# Designing a nanobody against a putative gem-associated protein 7

The target, a putative gem-associated protein 7 from Aspidochirotida (possibly a single domain): MNPNVNNTDQEDRAFLRRRFLQCLVAQRNEAAVFRMHNGLVVNAKFGTMDIDFLRIHVSALETPMGIVPEAIIRTRDIISFAFPSTP

The starting binder, a 122-residue nanobody: QVQLQESGGGLVQAGGSLRLSCAASGSTEGIEDMGWYRQAPGKEREFVATISRGGSTYYADSVKGRFTISRDNAKNTVYLQMNSLKPEDTAVYYCAVEKALSRGSPLYALYWGQGTQVTVSS

In silico complex, binder last:
Amino acid sequence: MNPNVNNTDQEDRAFLRRRFLQCLVAQRNEAAVFRMHNGLVVNAKFGTMDIDFLRIHVSALETPMGIVPEAIIRTRDIISFAFPSTP
Amino acid sequence: QVQLQESGGGLVQAGGSLRLSCAASGSTEGIEDMGWYRQAPGKEREFVATISRGGSTYYADSVKGRFTISRDNAKNTVYLQMNSLKPEDTAVYYCAVEKALSRGSPLYALYWGQGTQVTVSS
């Protein structure tokens, strides 16, 4: 998710960072797919990212042992994540 | 399952201090980060502080310099020393614990305590 608000790449990195955080707020409670460094692909509802960018709080995390109601995915452990329902 | 028992909340005058404690029990193998969040009436729960198993700490900007998080790994207990308290610190404080779903797993279940009230009067 990387909305194109301004096409001025270098000078707008601070602006793009704020824009990214704003986009994440808009994704609260949306389904998300996380691709992990260990090869797992996991599904959960996005909650929030802590302001230090270290943790993603999720809910309804799907695991082979069932649904974990509340969970943490650490940003250092993911390759990428996406919101399949977002254009 | 992990059970969390918080203590140390209460009423204190502005400028005062409180020390919160949270002991984890039950299936505590795999606990990594422990931390504190708070929720004031009418507001969303917000991050306060966290400490890793190795002792690395992180704080919300609103509490840096006034609050100190620490832990005792042998007791599976996390502490929050709150100094120079302000009325704006009034909230229910929740202990939070992150437990790996399995050994080596990058996925963590998040456990919450029931919360302890901190009220700072002016």

The site centred on target strand residues M36, V42, R55, H57 and E70 to R74, bordered by loop residues such as D50, L54, L61 and V68, and by helical D77. The binder met it with all three CDRs and part of its framework. Numbering is sequential along each chain, not an antibody scheme.

All structures were modelled, and every verdict on binding came from a computed rating of the interface, not an experiment. Each trial mutated the binder's best version so far, called the baseline.

## CDR3 along the target's strands

Trial 1 made L110I, where the leucine lay against target E70, A71 and I72 and shared a backbone hydrogen bond with E70. The prediction came out about level, and the baseline stayed. Isoleucine kept those contacts, presumably because it is similarly sized and equally hydrophobic.

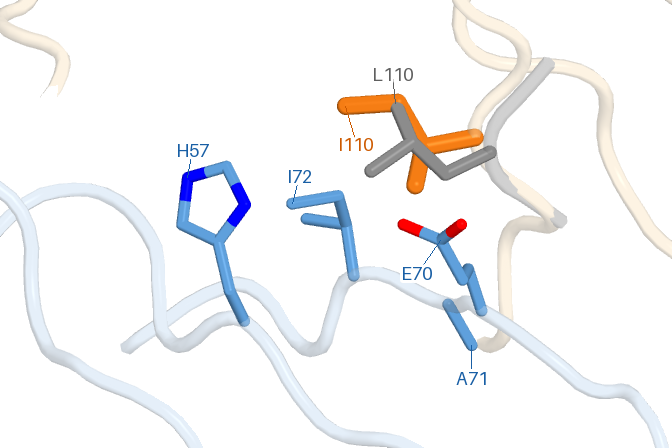
L110I, with the old side chain in gray, the new in orange, and target H57, E70, A71 and I72 in blue. Dashes in these pictures mark polar contacts in a single prediction; the text goes by what most predictions agree on, which may be fewer bonds.

Trial 2 combined L101I/A109L. Binder L101 rested on target V68, while A109 only grazed V68, E70 and A71. The pair came out far behind in the prediction, with no reliable binding geometry to show which mutation was responsible.

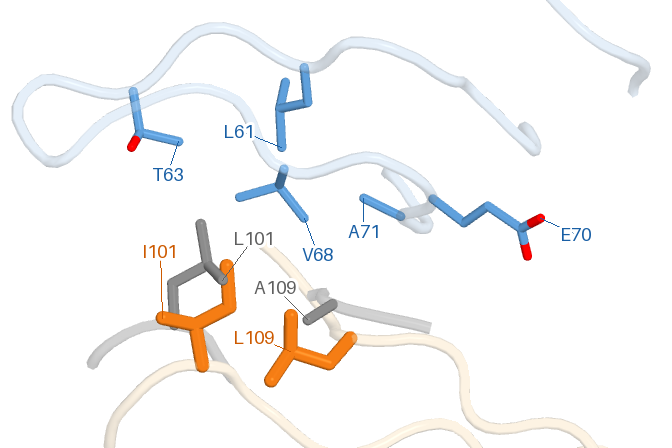
L101I/A109L near target L61, T63, V68, E70 and A71.

In trial 3, P106I/L110Q replaced the proline touching target M36 and D77 and the leucine beside I72. This variant came out behind. Its placement was uncertain, but a polar glutamine may have suited the leucine's hydrophobic seat poorly.

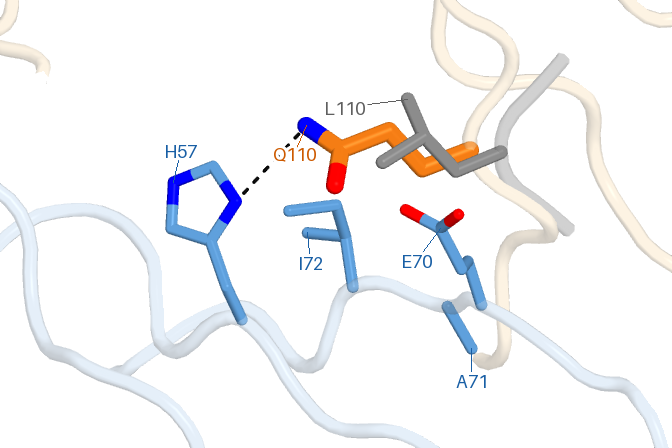
L110Q beside target H57, E70, A71 and I72.

Trial 4 tried P106K/A109R, changing the same proline and the alanine that skimmed target V68. It came out ahead in the prediction and became the baseline. K106 touched target D77 but not M36, and R109 leaned on V68. Binder S105 gained a backbone hydrogen bond to target N38, while Y37 lost its bond to target D50 and L110 left A71. Lysine may have suited the acidic D77, and arginine's long stem could cover V68, but neither was tested alone.

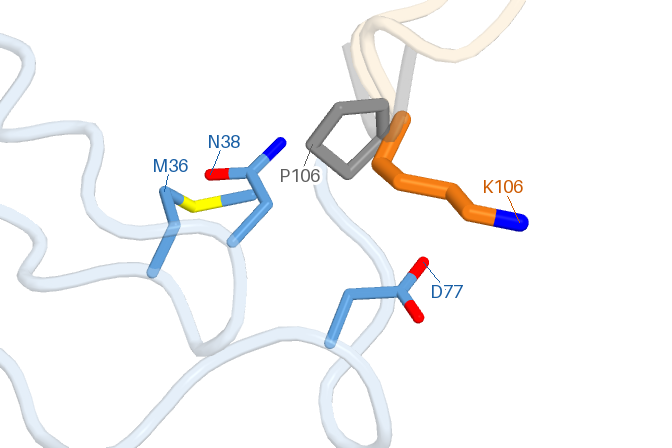
P106K near target M36, N38 and D77.

## Around the target's R55 and R74

Trial 5 introduced D33E/L107G. Binder D33 formed salt bridges with target R55 and R74, and L107 nestled among M36, V42, L61 and I73. The prediction put the variant far behind, without a dependable pose. Glycine probably left that hydrophobic pocket empty and loosened the loop.

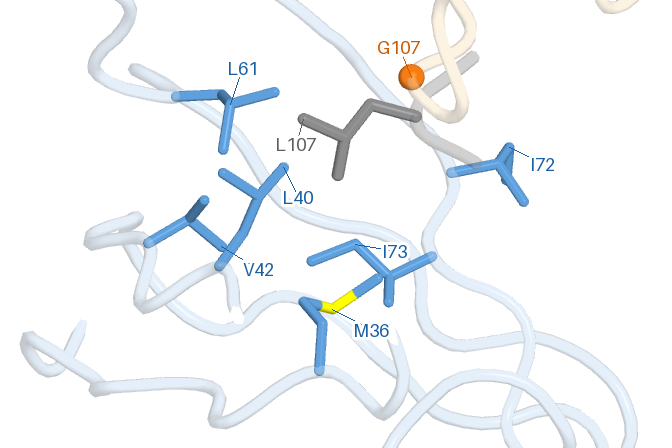
L107G laid onto the earlier pose, among target M36, V42, L61 and I73.

D33P/Y58W, in trial 6, changed that aspartate and the CDR2 tyrosine lying on target L54. It finished far behind and could not be placed with confidence. Proline removes the charge facing R55 and tryptophan adds bulk, so either could have interfered.

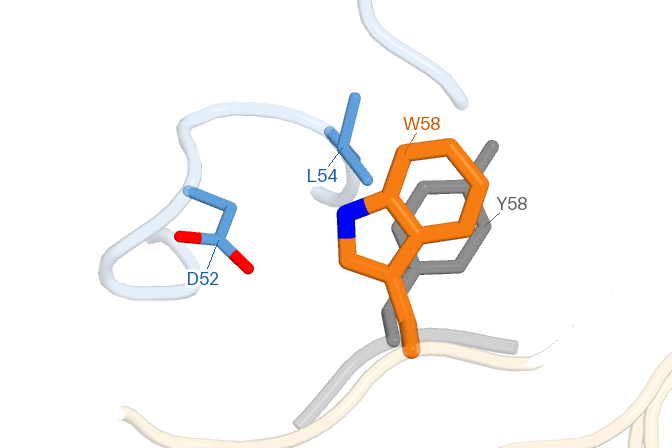
Y58W beside target D52 and L54.

Trial 7 made Y108F/L110D. Binder Y108 lay along target R74, and the two positions formed backbone hydrogen bonds with I72 and E70, respectively. The result came out far behind, with no convincing complex. An aspartate between hydrophobic I72 and acidic E70 was a plausible cause, though the tyrosine's hydroxyl vanished too.

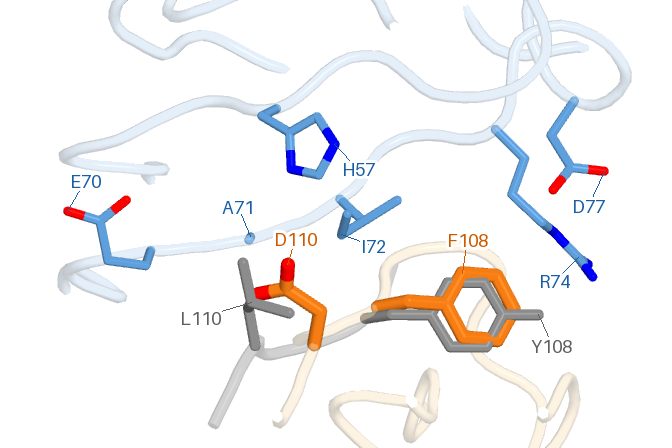
Y108F/L110D against target H57, E70, I72 and R74.

Trial 8 paired E98V/K106R. Binder E98 bridged to target R55 and R74 and touched I72, while K106 met D77. This pair fell behind in the prediction. V98 kept only the I72 contact, R106 still touched D77 but sat near the like-charged R74, and S105 lost its bond to target N38. Repulsion, or a nonpolar valine near the target's arginines, may have contributed.

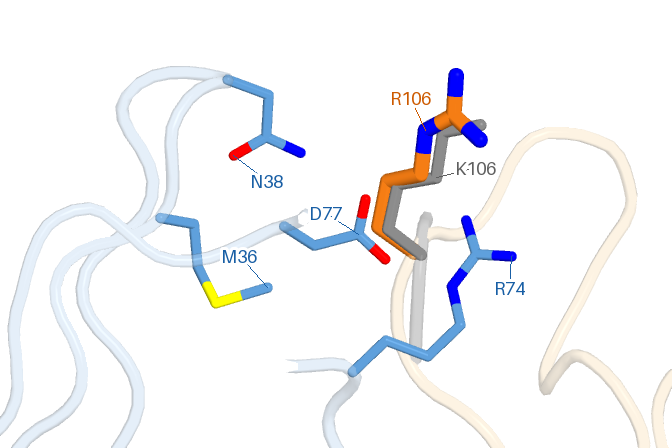
K106R near target M36, N38, R74 and D77.

In trial 9, T50H/Y108R replaced the threonine hydrogen-bonded to target R55 and the tyrosine along R74. It came out far behind. The binder adopted a different pose, with H50 bonded to target R35, and R108 near that same positive charge while pairing its backbone with F81 and F83. An arginine facing R74 may have disfavored the original site.

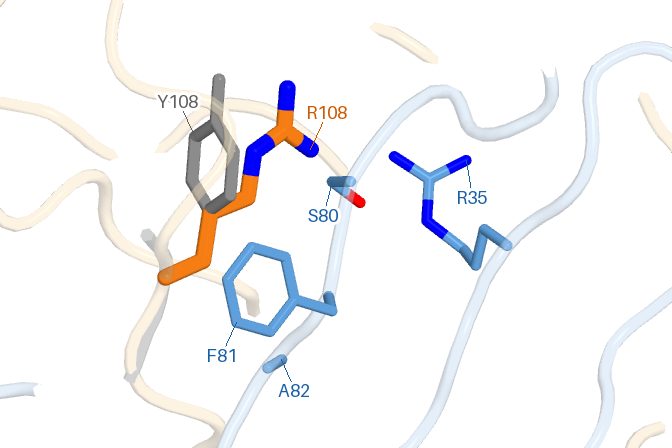
Y108R with the old binder laid onto the new pose, beside target R35, S80, F81 and A82.

Trial 10 tested E98N alone, at the glutamate that bridged target R55 and R74. The prediction placed it ahead, and it was carried forward. N98 kept the I72 contact without either salt bridge. Binder Y37 gained hydrogen bonds to target D50 and R55, and F47 reached I51, although the D33–R74 bridge and S105–N38 bond were lost. A shorter, neutral, polar side chain may have let the framework settle more favorably.

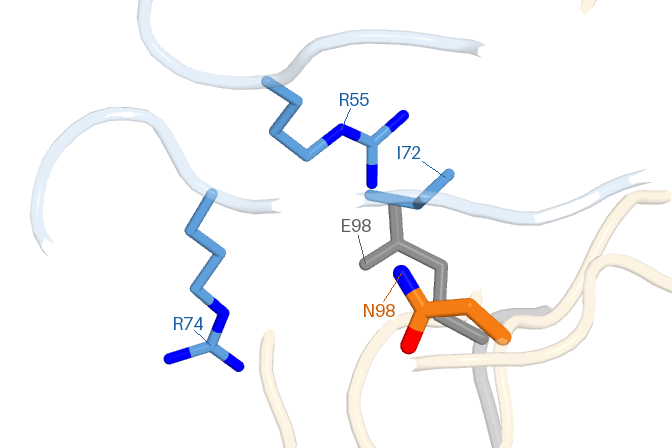
E98N beside target R55, I72 and R74.

## The middle of CDR3

Trial 11 made L107P/Y108N, replacing the leucine in the target's hydrophobic pocket and the tyrosine, which now also hydrogen-bonded to R74. It landed far behind, with no trustworthy pose. Both side chains shrank, and proline may have distorted the backbone pairing with target I72.

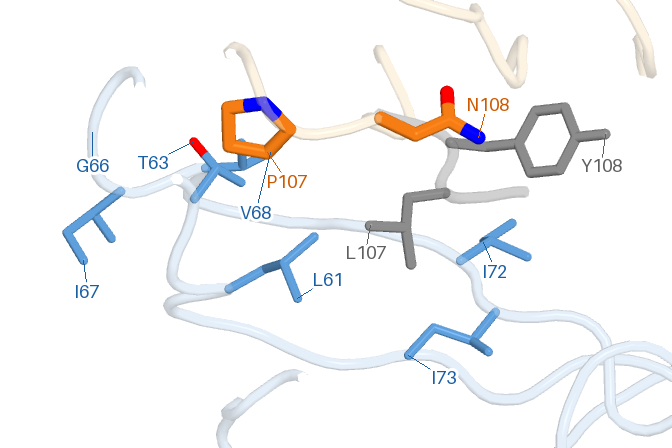
L107P/Y108N laid onto the earlier pose, near target L61, V68, I72 and I73.

L101I/L107F followed in trial 12, changing the leucine on target V68 and the one in the pocket. It came out far behind in the prediction. I101 added target M65, F107 exchanged I73 for T63, and binder Y37 lost its bond to R55. Despite new framework and CDR2 contacts, the rigid ring may have fitted the pocket poorly, though L101I was not ruled out.

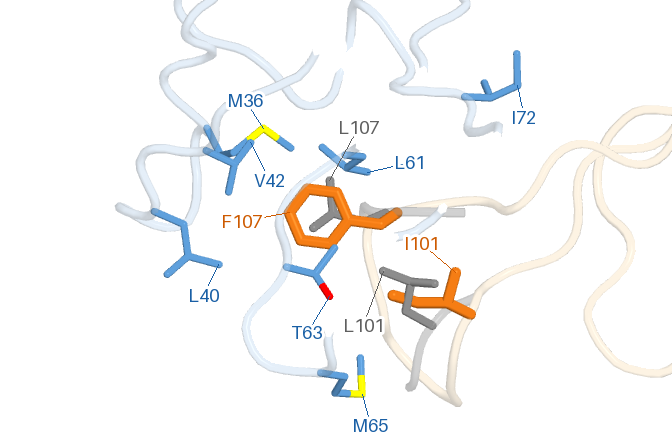
L107F/L101I among target M36, V42, L61, T63 and M65.

Trial 13 made Y108L, at the tyrosine that lay along target R74 and hydrogen-bonded to it. The mutant trailed the baseline by far. Leucine kept the backbone bond to I72 and touched I72 and R74, but the pose shifted, the hydrogen bond to R74 disappeared, and binder D33 and Y37 lost their bonds to R55. Tyrosine's flat ring and polar tip probably held the loop in position.

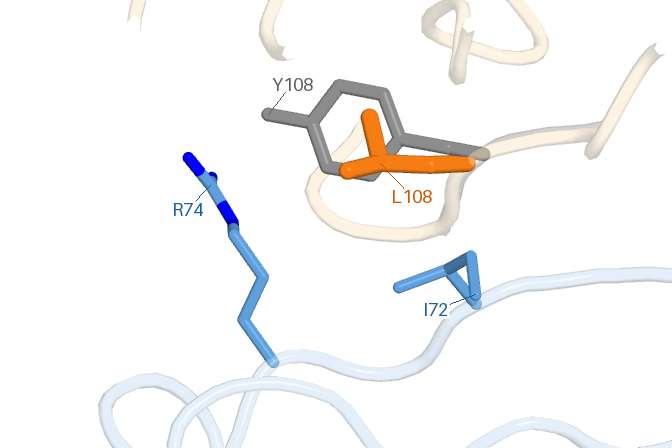
Y108L beside target I72 and R74.

In trial 14, R109L replaced the arginine leaning on target V68. The prediction left it far behind, with no reliable arrangement. The contacts did not explain this, since leucine should suit a valine; arginine's reach or charge may have mattered.

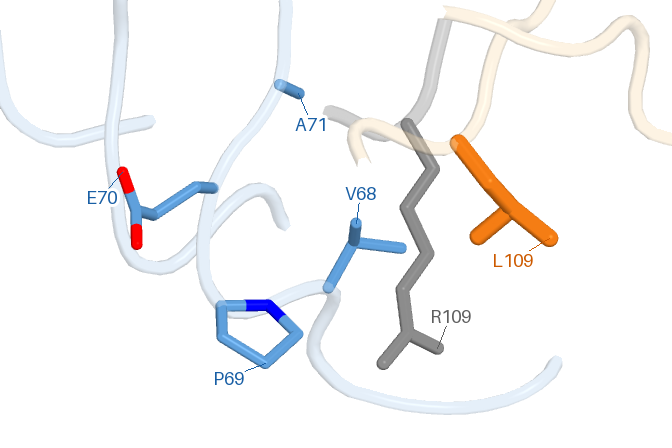
R109L laid onto the earlier pose, near target V68, P69, E70 and A71.

Trial 15 combined K106N/Y108R, at the positions touching target D77 and R74. It came out far behind, its docking uncertain. Removing a positive charge near D77 and adding one beside R74 could both have been unfavorable.

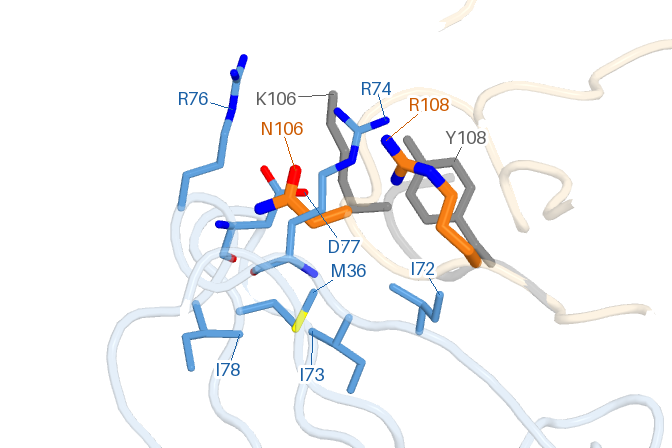
Y108R/K106N laid onto the earlier pose, near target I72, R74, R76 and D77.

## CDR1, CDR2 and the flanks of the site

Trial 16 tried Y58L/Y108T. Binder Y58 covered target I51 and L54, and Y108 lay along R74. The pair ended far behind, without a credible pose. Given trial 13, losing the ring at 108 could have been enough.

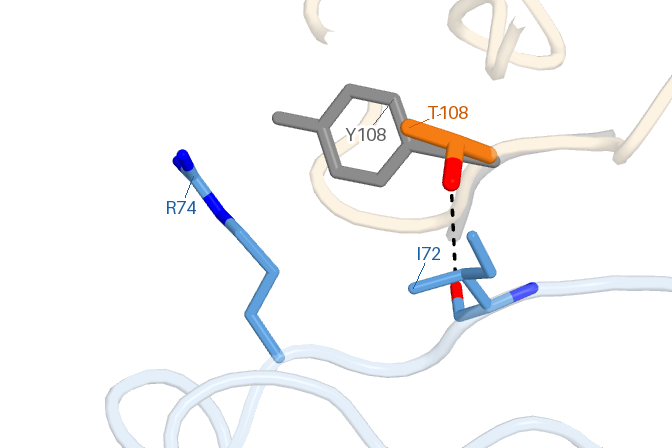
Y108T beside target I72 and R74.

Trial 17 made D33E/Y58N, changing the aspartate bridged to target R55 and the tyrosine over I51 and L54. It came out ahead in the prediction, becoming the baseline. E33 kept the salt bridge, and N58 touched only L54. Binder Y37 and F47 settled against target D50, and F47 moved from I51 to D52, while Y37 lost its bond to R55. A longer acid or a smaller residue at 58 may have allowed this adjustment. That D33E was tolerated here also pointed to L107G as the problem in trial 5.

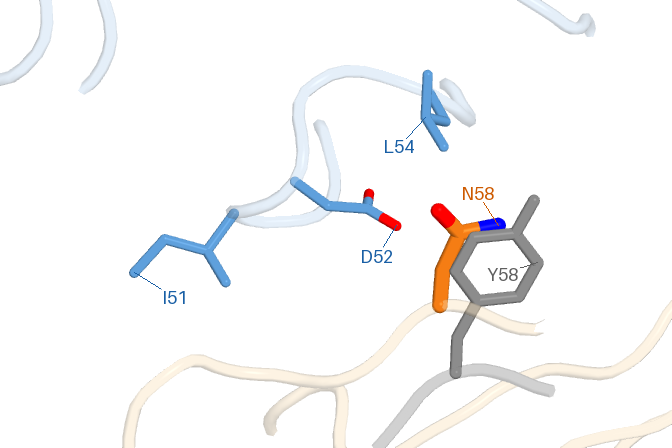
Y58N near target I51, D52 and L54.

In trial 18, E33Y/K106Q replaced the glutamate paired with target R55 and the lysine between D77 and R74. The variant came out far behind. Y33 merely brushed R55, Q106 touched N38 and D77, binder F47 left R55, and N58 moved from L54 to D52. The lost salt bridge was a likely cost, though both positions gave up a charge.

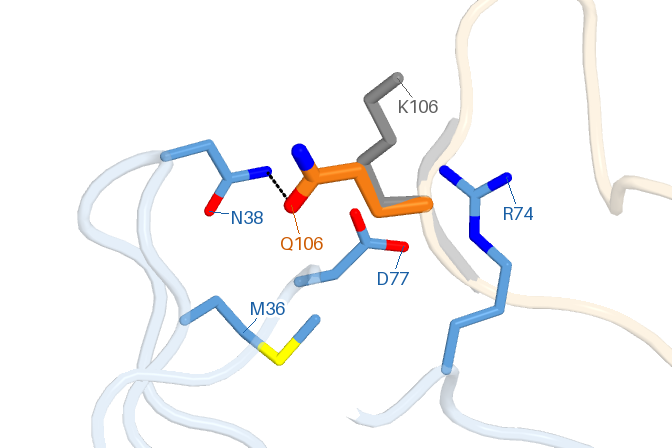
K106Q near target M36, N38, R74 and D77.

Trial 19 made L110Q, where the leucine now touched target H57, E70, A71 and I72. The prediction set it far behind, with no dependable complex. Since isoleucine had been tolerated, this position probably needed a hydrophobic side chain.

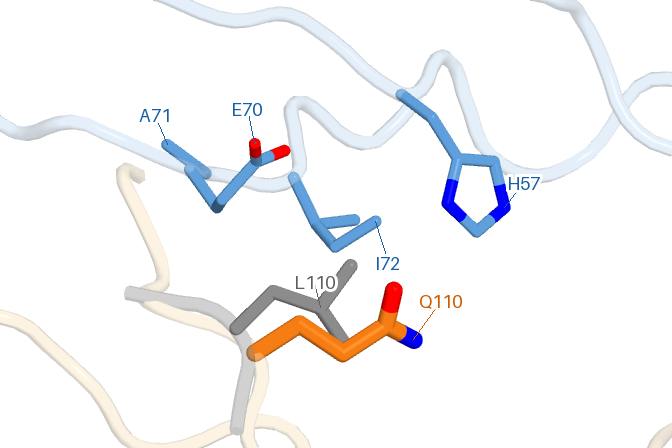
L110Q against target H57, E70, A71 and I72.

## What this target wants

The best design, from trial 17, carried D33E/Y58N/E98N/P106K/A109R and came out far ahead of the start, with a confidently predicted interface: QVQLQESGGGLVQAGGSLRLSCAASGSTEGIEEMGWYRQAPGKEREFVATISRGGSTNYADSVKGRFTISRDNAKNTVYLQMNSLKPEDTAVYYCAVNKALSRGSKLYRLYWGQGTQVTVSS

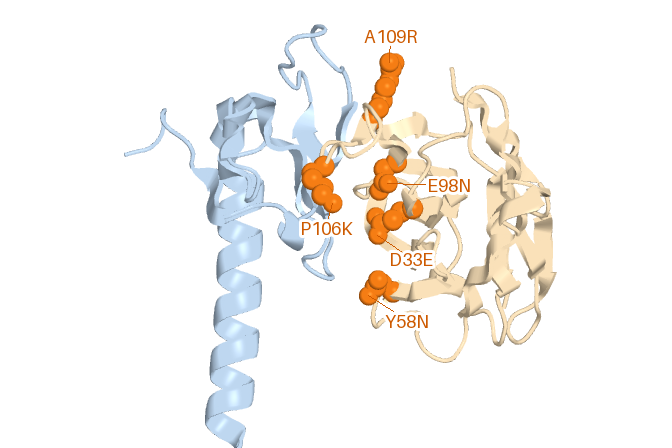
The final complex, with the target pale blue, the binder pale orange, and side chains differing from the start as orange spheres.

The predictions favored a CDR3 whose backbone paired with target I72 and E70 through binder positions 108 and 110. They favored tyrosine at 108 along R74, leucine or isoleucine at 110, and arginine over leucine at 109, beside V68. Leucine at 107, in the M36/V42/L61/I73 pocket, and lysine at 106, near D77, also looked worth keeping, though both were only changed in pairs.

Around target R55, the predictions preferred an acid at binder 33 and neutral asparagine at 98, so more salt bridges were not always better. Asparagine sufficed at 58, while unmutated framework residues Y37, E44, F47 and W112 supported the interface. The changes to avoid, as far as the models showed, were replacing Y108, putting polar or acidic residues at 110, removing the charge at 33, and shrinking or enlarging L107.